# Editing a minibinder against the PilZ domain of Aquifex aeolicus aq_1211

The target, the PilZ domain of the uncharacterized protein aq_1211: EKRQHVRVQPDKPIPVYIKEKDTVGSILDISVGGIGVFLKEKVVEPEEVVTLEFELEGEEIKTKGECRYTIPYRAGYRAGFKFVDLSTRYENIIGRYVM

The starting design, a 94-residue minibinder: MNRREILRETAKIAFKEFVKLHGEEFAEVAEIAKEKMLRVIDNNDLSPLSAIKISAKLLDKVLREEKPDLSEDEIRVKVYEFQNLFLKAFKEAQ

Predicted complex (target, then binder):
Amino acid sequence: EKRQHVRVQPDKPIPVYIKEKDTVGSILDISVGGIGVFLKEKVVEPEEVVTLEFELEGEEIKTKGECRYTIPYRAGYRAGFKFVDLSTRYENIIGRYVM
Amino acid sequence: MNRREILRETAKIAFKEFVKLHGEEFAEVAEIAKEKMLRVIDNNDLSPLSAIKISAKLLDKVLREEKPDLSEDEIRVKVYEFQNLFLKAFKEAQ
Repeated sequence: EKRQHVRVQPDKPIPVYIKEKDTVGSILDISVGGIGVFLKEKVVEPEEVVTLEFELEGEEIKTKGECRYTIPYRAGYRAGFKFVDLSTRYENIIGRYVM
Repeated sequence: MNRREILRETAKIAFKEFVKLHGEEFAEVAEIAKEKMLRVIDNNDLSPLSAIKISAKLLDKVLREEKPDLSEDEIRVKVYEFQNLFLKAFKEAQ
């Protein structure tokens, strides 16, 4: 049986900058496969590929993410991103964080 | 201006705009968080992304301490809005 990626909800706010939209969202959860991001406005649509910049454990991560969905969530939206071409270095950083 | 001076100005603008956006009932929260953030800026060499992260964490903490009646959703929205006010202020201070 294939294991799904472990997802973790950060205890404290972690911003994620979406370069092409010049907007800072908040990470709702993170895995080695992707992140869920809170946005007050619907700034990304499914199939859009954007550059995501965020910091984990003092390491800055800059990687591409494909928006898989954007759905209403509380007082805003939840955008789900799948990482695209995530480097081994960044994968290890995220892997340590989620474990 | 050097980066530290830019970040100090950014923090001052961002917290002022936060009070403007949410009202005077948040003025004390903003002042407490701002003073904590200015000390962090003075004692550290921060990237812009680290500055947004730390200021958001400080605001979250102070909101919970000073406004315990706020829901998790209310805090999340206010911190989100502040992060973007900080980004905007950073661009204006350069």

The site consists mostly of target strands and adjoining loops. Pro13, Pro15, Val24, Phe38 and Phe54 offer nonpolar surface, while Asp22, Lys40, Glu55, Glu60 and Arg74 supply charges. The binder meets them mainly with helices 3 and 4.

All structures and outcomes here are computed predictions, so experiments could tell a different story. Each step edits the best design so far, the incumbent, and is compared with it.

## Step 1: Gln83Leu

Q: What happens when a glutamine on helix 4 becomes nonpolar?

A: Gln83Leu comes out behind in the prediction. Leucine still rests against the target's Pro15 and Val24 but cannot make glutamine's hydrogen bond to Ser26, a plausible cause. The binder's Ile52, Lys53 and Lys57 also lose some packing.

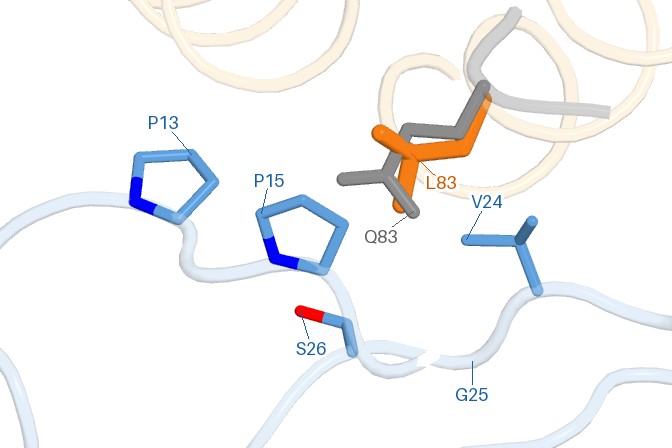
Gln83Leu near target Pro15, Val24 and Ser26, with the old side chain gray, the new one orange and target residues blue. In every panel, a dashed line is a polar contact in that particular model; the text goes by what most predictions agree on, which may be fewer bonds.

## Step 2: Asp60Glu + Asp73Lys + Glu81Tyr

Q: How does the design respond to editing three acidic residues?

A: It falls far behind in the prediction and has no reliable pose. Previously, binder Asp60 touches target Pro13, while Asp73 and Glu81 form salt bridges with target Arg74 and Lys40. Removing both bridging charges may hurt, though no edit is isolated.

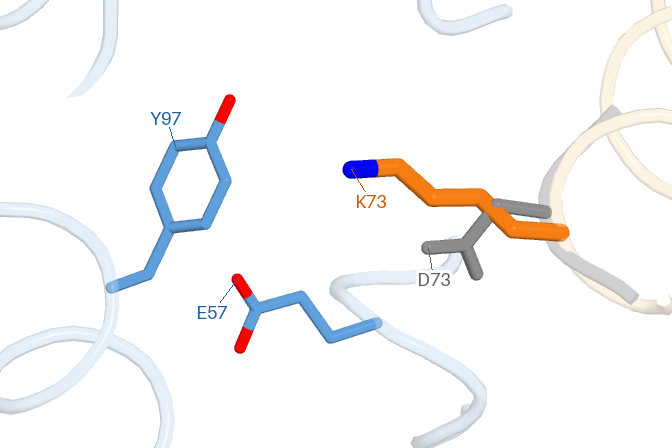
Asp73Lys with target Glu57 and Tyr97, the old binder overlaid on the new pose.

## Step 3: Ile52Trp + Lys91Tyr

Q: What does a new aromatic ring on each interface helix do?

A: The prediction puts this pair far behind, with placement uncertain. In the incumbent, Ile52 sits against target Pro15 and Val24, and Lys91 pairs with target Asp22. Tryptophan's bulk, the missing charge or both could be responsible.

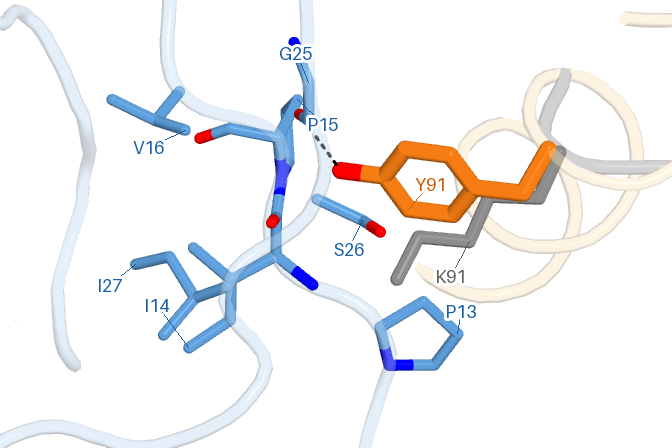
Lys91Tyr with target Pro13, Pro15 and Ser26, the old binder superimposed on the new pose.

## Step 4: Asp60Val

Q: How does valine compare with aspartate on helix 3?

A: Asp60Val lands far behind in the prediction, without a dependable pose. The aspartate's only target contact is with Pro13, which does not explain so large an effect.

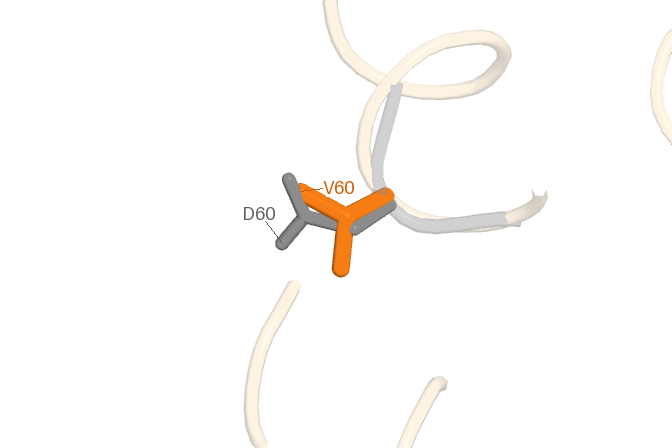
Asp60Val, with the old binder laid over the new pose.

## Step 5: Phe82Ile

Q: What follows from trading a ring on helix 4 for a branched side chain?

A: Phe82Ile comes out far ahead in the prediction and becomes the incumbent. Neither residue consistently touches the target, so contacts offer no explanation. The smaller side chain may change how helix 4 settles against the rest of the binder.

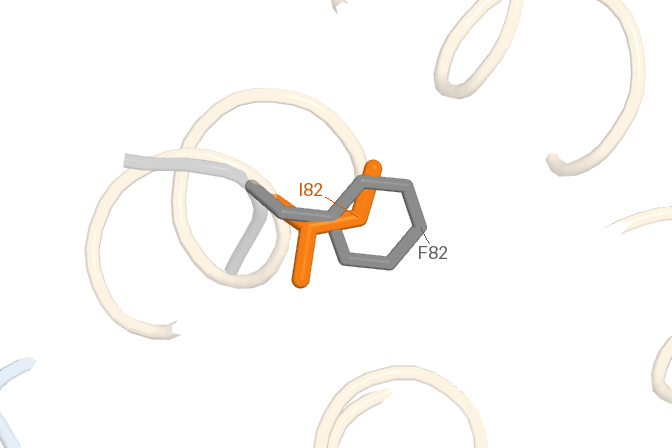
Phe82Ile, with no target residue near enough to draw.

## Step 6: Asp60Leu + Asp73Lys

Q: What if one aspartate turns nonpolar and another positive?

A: The variant trails far behind the Phe82Ile incumbent in the prediction and cannot be placed confidently. Leucine replaces the residue beside target Pro13, and lysine puts a like charge where aspartate pairs with target Arg74. Repulsion is plausible, but either edit could matter.

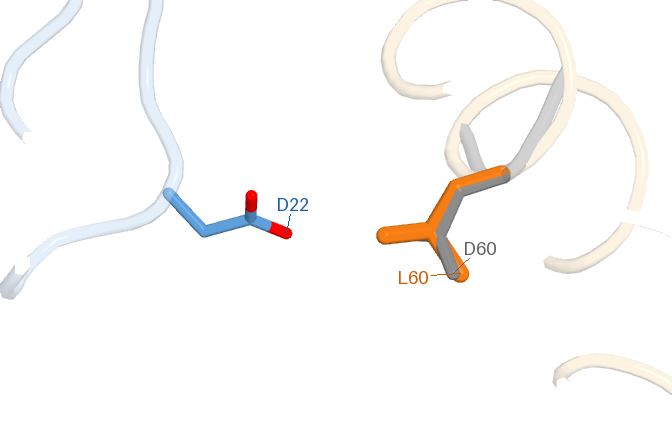
Asp60Leu with target Asp22, the old binder overlaid on the new pose.

## Step 7: Leu49His + Lys53Asn + Asp73Tyr

Q: How do two polar replacements on helix 3 fare with a tyrosine on helix 4?

A: Together they finish far behind in the prediction, leaving the pose in doubt. The incumbent's Leu49 lies against target Phe54 and Glu60, while its Lys53 and Asp73 pair with target Glu55 and Arg74. Giving up a hydrophobic side chain and both charges probably costs too much.

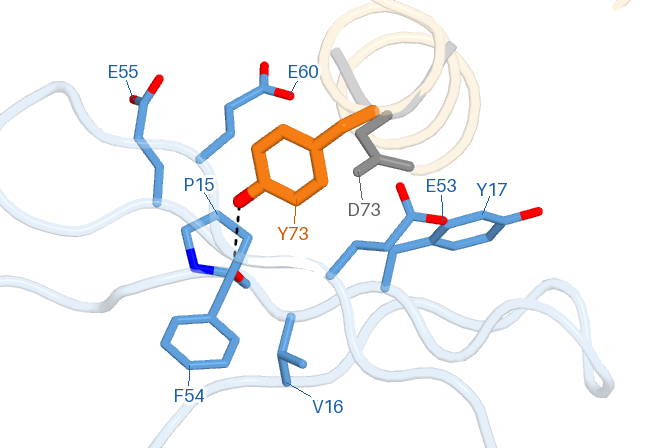
Asp73Tyr with target Tyr17, Phe54 and Glu55, the old binder aligned to the new pose.

## Step 8: Tyr80His

Q: What does a smaller ring do at position 80?

A: Tyr80His ends up far behind in the prediction. On helix 4, histidine retains tyrosine's contacts with target Phe38, Leu39 and Lys40 and adds a hydrogen bond to the Lys40 backbone, but no longer reaches Gly25. Among other shifts, binder Gln83 loses its hydrogen bond to the Gly25 backbone, and binder Val77 leaves Lys40. Tyrosine's broader coverage seems to outweigh the added bond.

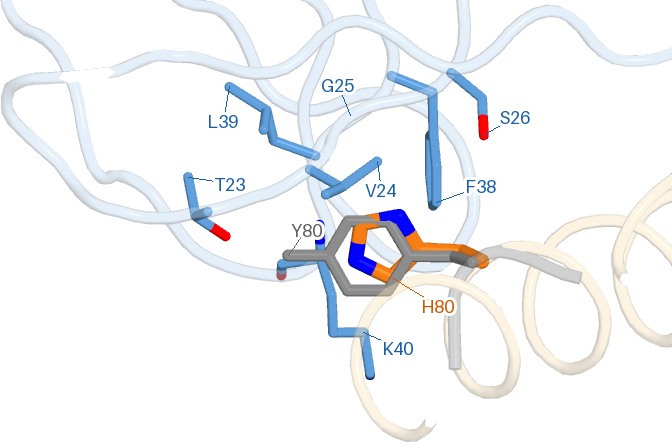
Tyr80His among target Gly25, Phe38, Leu39 and Lys40.

## Step 9: Arg76Met + Val77Glu + Lys91Ala

Q: What happens when helix 4 becomes more negative?

A: The design drops far behind in the prediction, with no trustworthy pose. Binder Arg76 touches target Phe38 but sits near the like-charged Arg74, so methionine might relieve repulsion. However, the other edits replace the valine against target Lys40 and remove the salt bridge to target Asp22. Their effects cannot be separated.

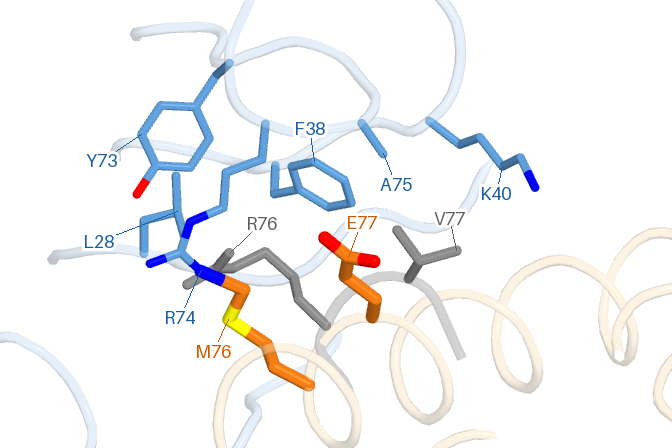
Arg76Met + Val77Glu near target Phe38, Lys40 and Arg74.

## Step 10: Ser47Tyr + Asp60Val

Q: How does a loop edit combine with valine at position 60?

A: This pair comes out behind in the prediction. Serine's hydrogen bond to target Glu60 gives way to a glancing tyrosine contact, and binder Leu49 loses Glu60 while gaining target Pro15 and Glu53. The reduced contact with Glu60 may contribute. Val60 still meets target Pro13, so valine can fit in this setting, despite step 4.

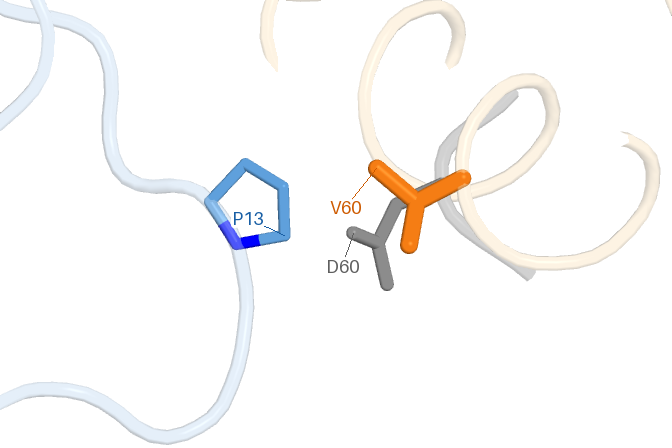
Asp60Val beside target Pro13.

## Step 11: Leu49Val + Val79Met + Gln83Val

Q: Where do three nonpolar replacements leave the design?

A: They leave it far behind in the prediction, its position unresolved. Val49 has less reach than leucine toward target Phe54, Met79 adds length beside target Pro13, and Val83 cannot reproduce glutamine's hydrogen bonds to target Gly25 and Ser26. Any of these might disturb the fit.

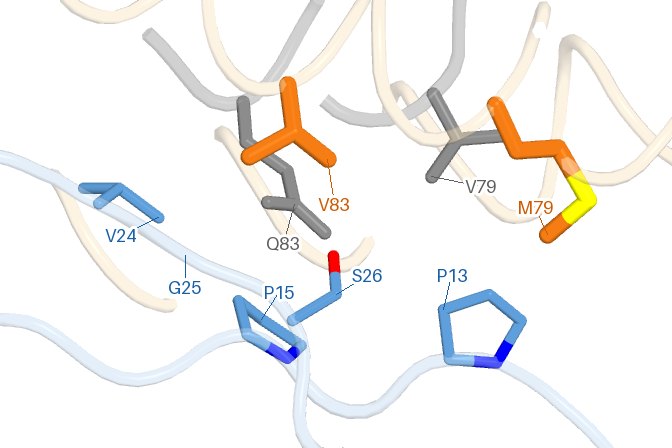
Val79Met + Gln83Val near target Pro13, Pro15, Val24 and Ser26.

## Step 12: Leu49Tyr + Ile52Leu + Lys53Val

Q: What comes of reshaping one face of helix 3?

A: The prediction ranks it far behind and yields no convincing pose. The original trio covers target Pro15, Phe54, Glu55 and Glu60. Valine cannot replace lysine's salt bridge to Glu55, and the other new shapes may suit this surface less well.

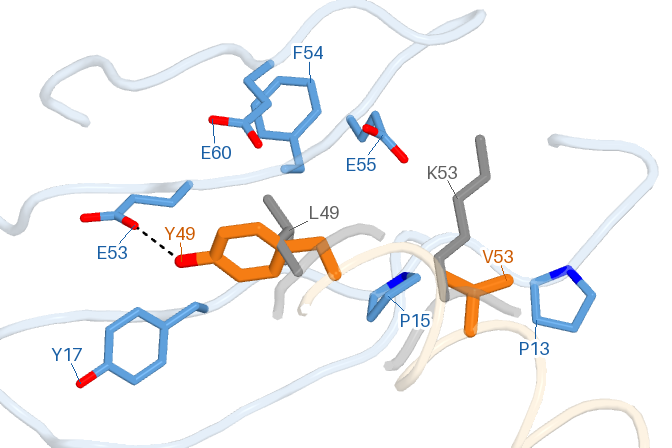
Leu49Tyr + Lys53Val with target Pro15, Phe54, Glu55 and Glu60.

## Step 13: Arg76Tyr + Gln83Thr + Lys91Phe

Q: How does helix 4 take two aromatics and a threonine?

A: This combination also sits far behind in the prediction, with uncertain docking. It alters the residue against target Phe38, shortens the one bonded to target Ser26 and removes the charge facing target Asp22. The loss could be cumulative.

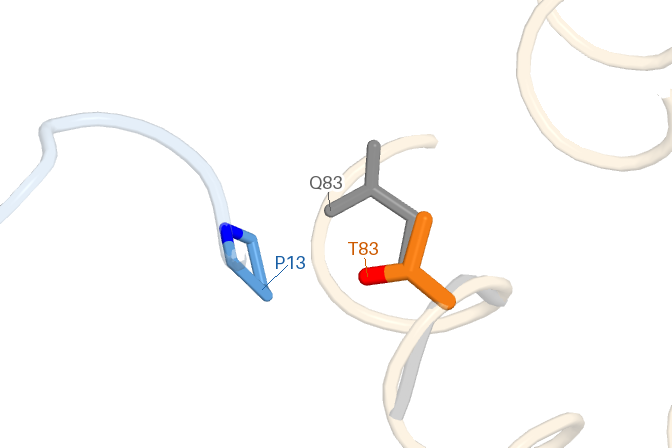
Gln83Thr with target Pro13, the old binder superimposed on the new pose.

## Step 14: Ile52Trp + Val79Tyr + Tyr80Trp

Q: What is the effect of enlarging three side chains?

A: The bulkier variant comes out far behind in the prediction and lacks a credible pose. The original residues already lie against target Pro15, Pro13 and the Phe38 patch, respectively, so crowding is a reasonable inference.

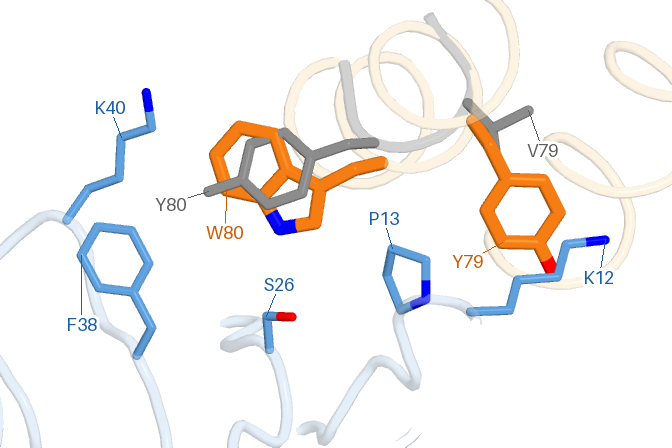
Val79Tyr + Tyr80Trp with target Pro13, Phe38 and Lys40, the old binder overlaid on the new pose.

## Step 15: Lys78Leu + Glu81Asp + Asn84Gln

Q: What do a leucine and two changes in side-chain length do on helix 4?

A: They move the design ahead in the prediction, and all three enter the incumbent. The shorter Asp81 keeps the salt bridge to target Lys40. The longer Gln84 keeps the hydrogen bond to the target's Val24 backbone, shifts its packing to Thr23 and hydrogen-bonds there too. Binder position 78 has no lasting target contact before or after. No single edit can take the credit.

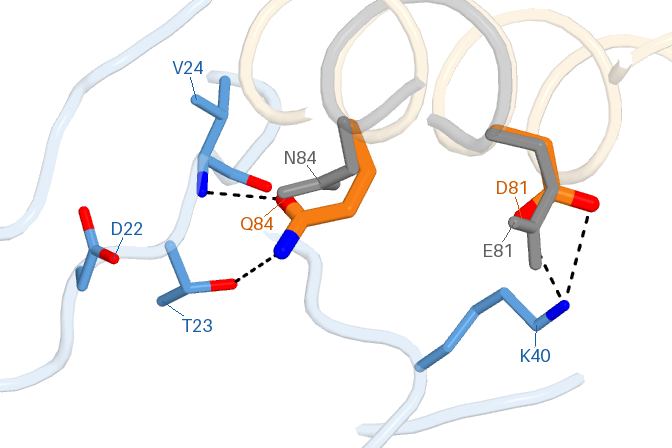
Glu81Asp + Asn84Gln with target Thr23, Val24 and Lys40.

## Step 16: Lys57Gln + Gln84Asn

Q: What if helix 3 gains a glutamine while position 84 returns to asparagine?

A: The pair comes out ahead in the prediction, and both edits are kept. Gln57 preserves lysine's contact with target Lys12 and also reaches Pro13, hydrogen-bonding to its backbone. Asn84 gives up target Thr23 and rests on Val24 again, retaining that backbone bond. The new bond at Pro13 may help, though Lys57Gln is never tested alone.

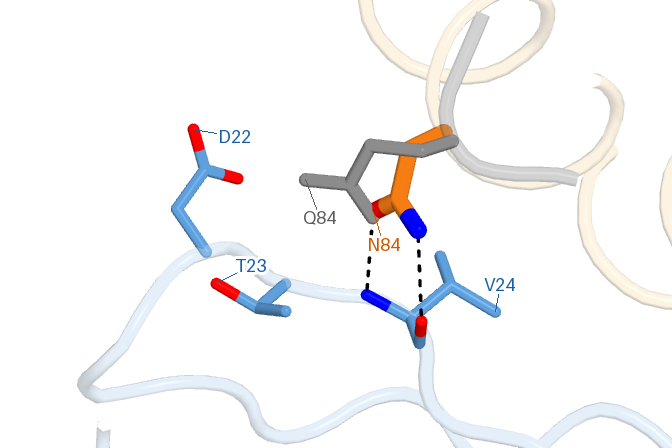
Gln84Asn beside target Asp22, Thr23 and Val24.

## The final design

The best design overall: MNRREILRETAKIAFKEFVKLHGEEFAEVAEIAKEKMLRVIDNNDLSPLSAIKISAQLLDKVLREEKPDLSEDEIRVLVYDIQNLFLKAFKEAQ

It carries Lys57Gln + Lys78Leu + Glu81Asp + Phe82Ile and comes out far ahead of the start in the prediction, with a confidently modelled interface.

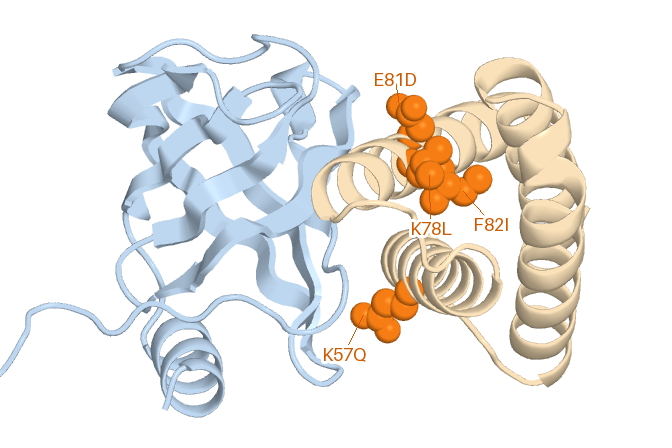
The final complex, with the target pale blue, the binder pale orange and side chains that differ from the start as orange spheres.

## What this target wants from a binder

The predictions favor moderately sized hydrophobic side chains over the target's nonpolar surface: binder Leu49 on Phe54, Ile52 on Pro15 and Val24, Val79 on Pro13, and the never-edited Leu87 on Tyr17 and Val24. At binder position 80, tyrosine spans target Gly25, Phe38, Leu39 and Lys40 and is strongly preferred to histidine. Away from direct contact, isoleucine at binder position 82 is strongly preferred to phenylalanine.

Around this packing, the favored design uses amides for hydrogen bonds: Gln83 to target Ser26, Asn84 to the target's Val24 backbone and Gln57 to its Pro13 backbone. The binder's small Ser47 and Ser50 bond to target Glu60 and Glu55. Opposite charges complete the interface, with binder Lys53, Asp73, Asp81 and Lys91 meeting target Glu55, Arg74, Lys40 and Asp22, respectively.

The predictions disfavor leucine at binder position 83 and give no support for replacing Asp60. They also argue against large aromatics at binder positions 49, 52 and 79 and against removing or reversing the paired charges, although those last warnings rest on combined edits.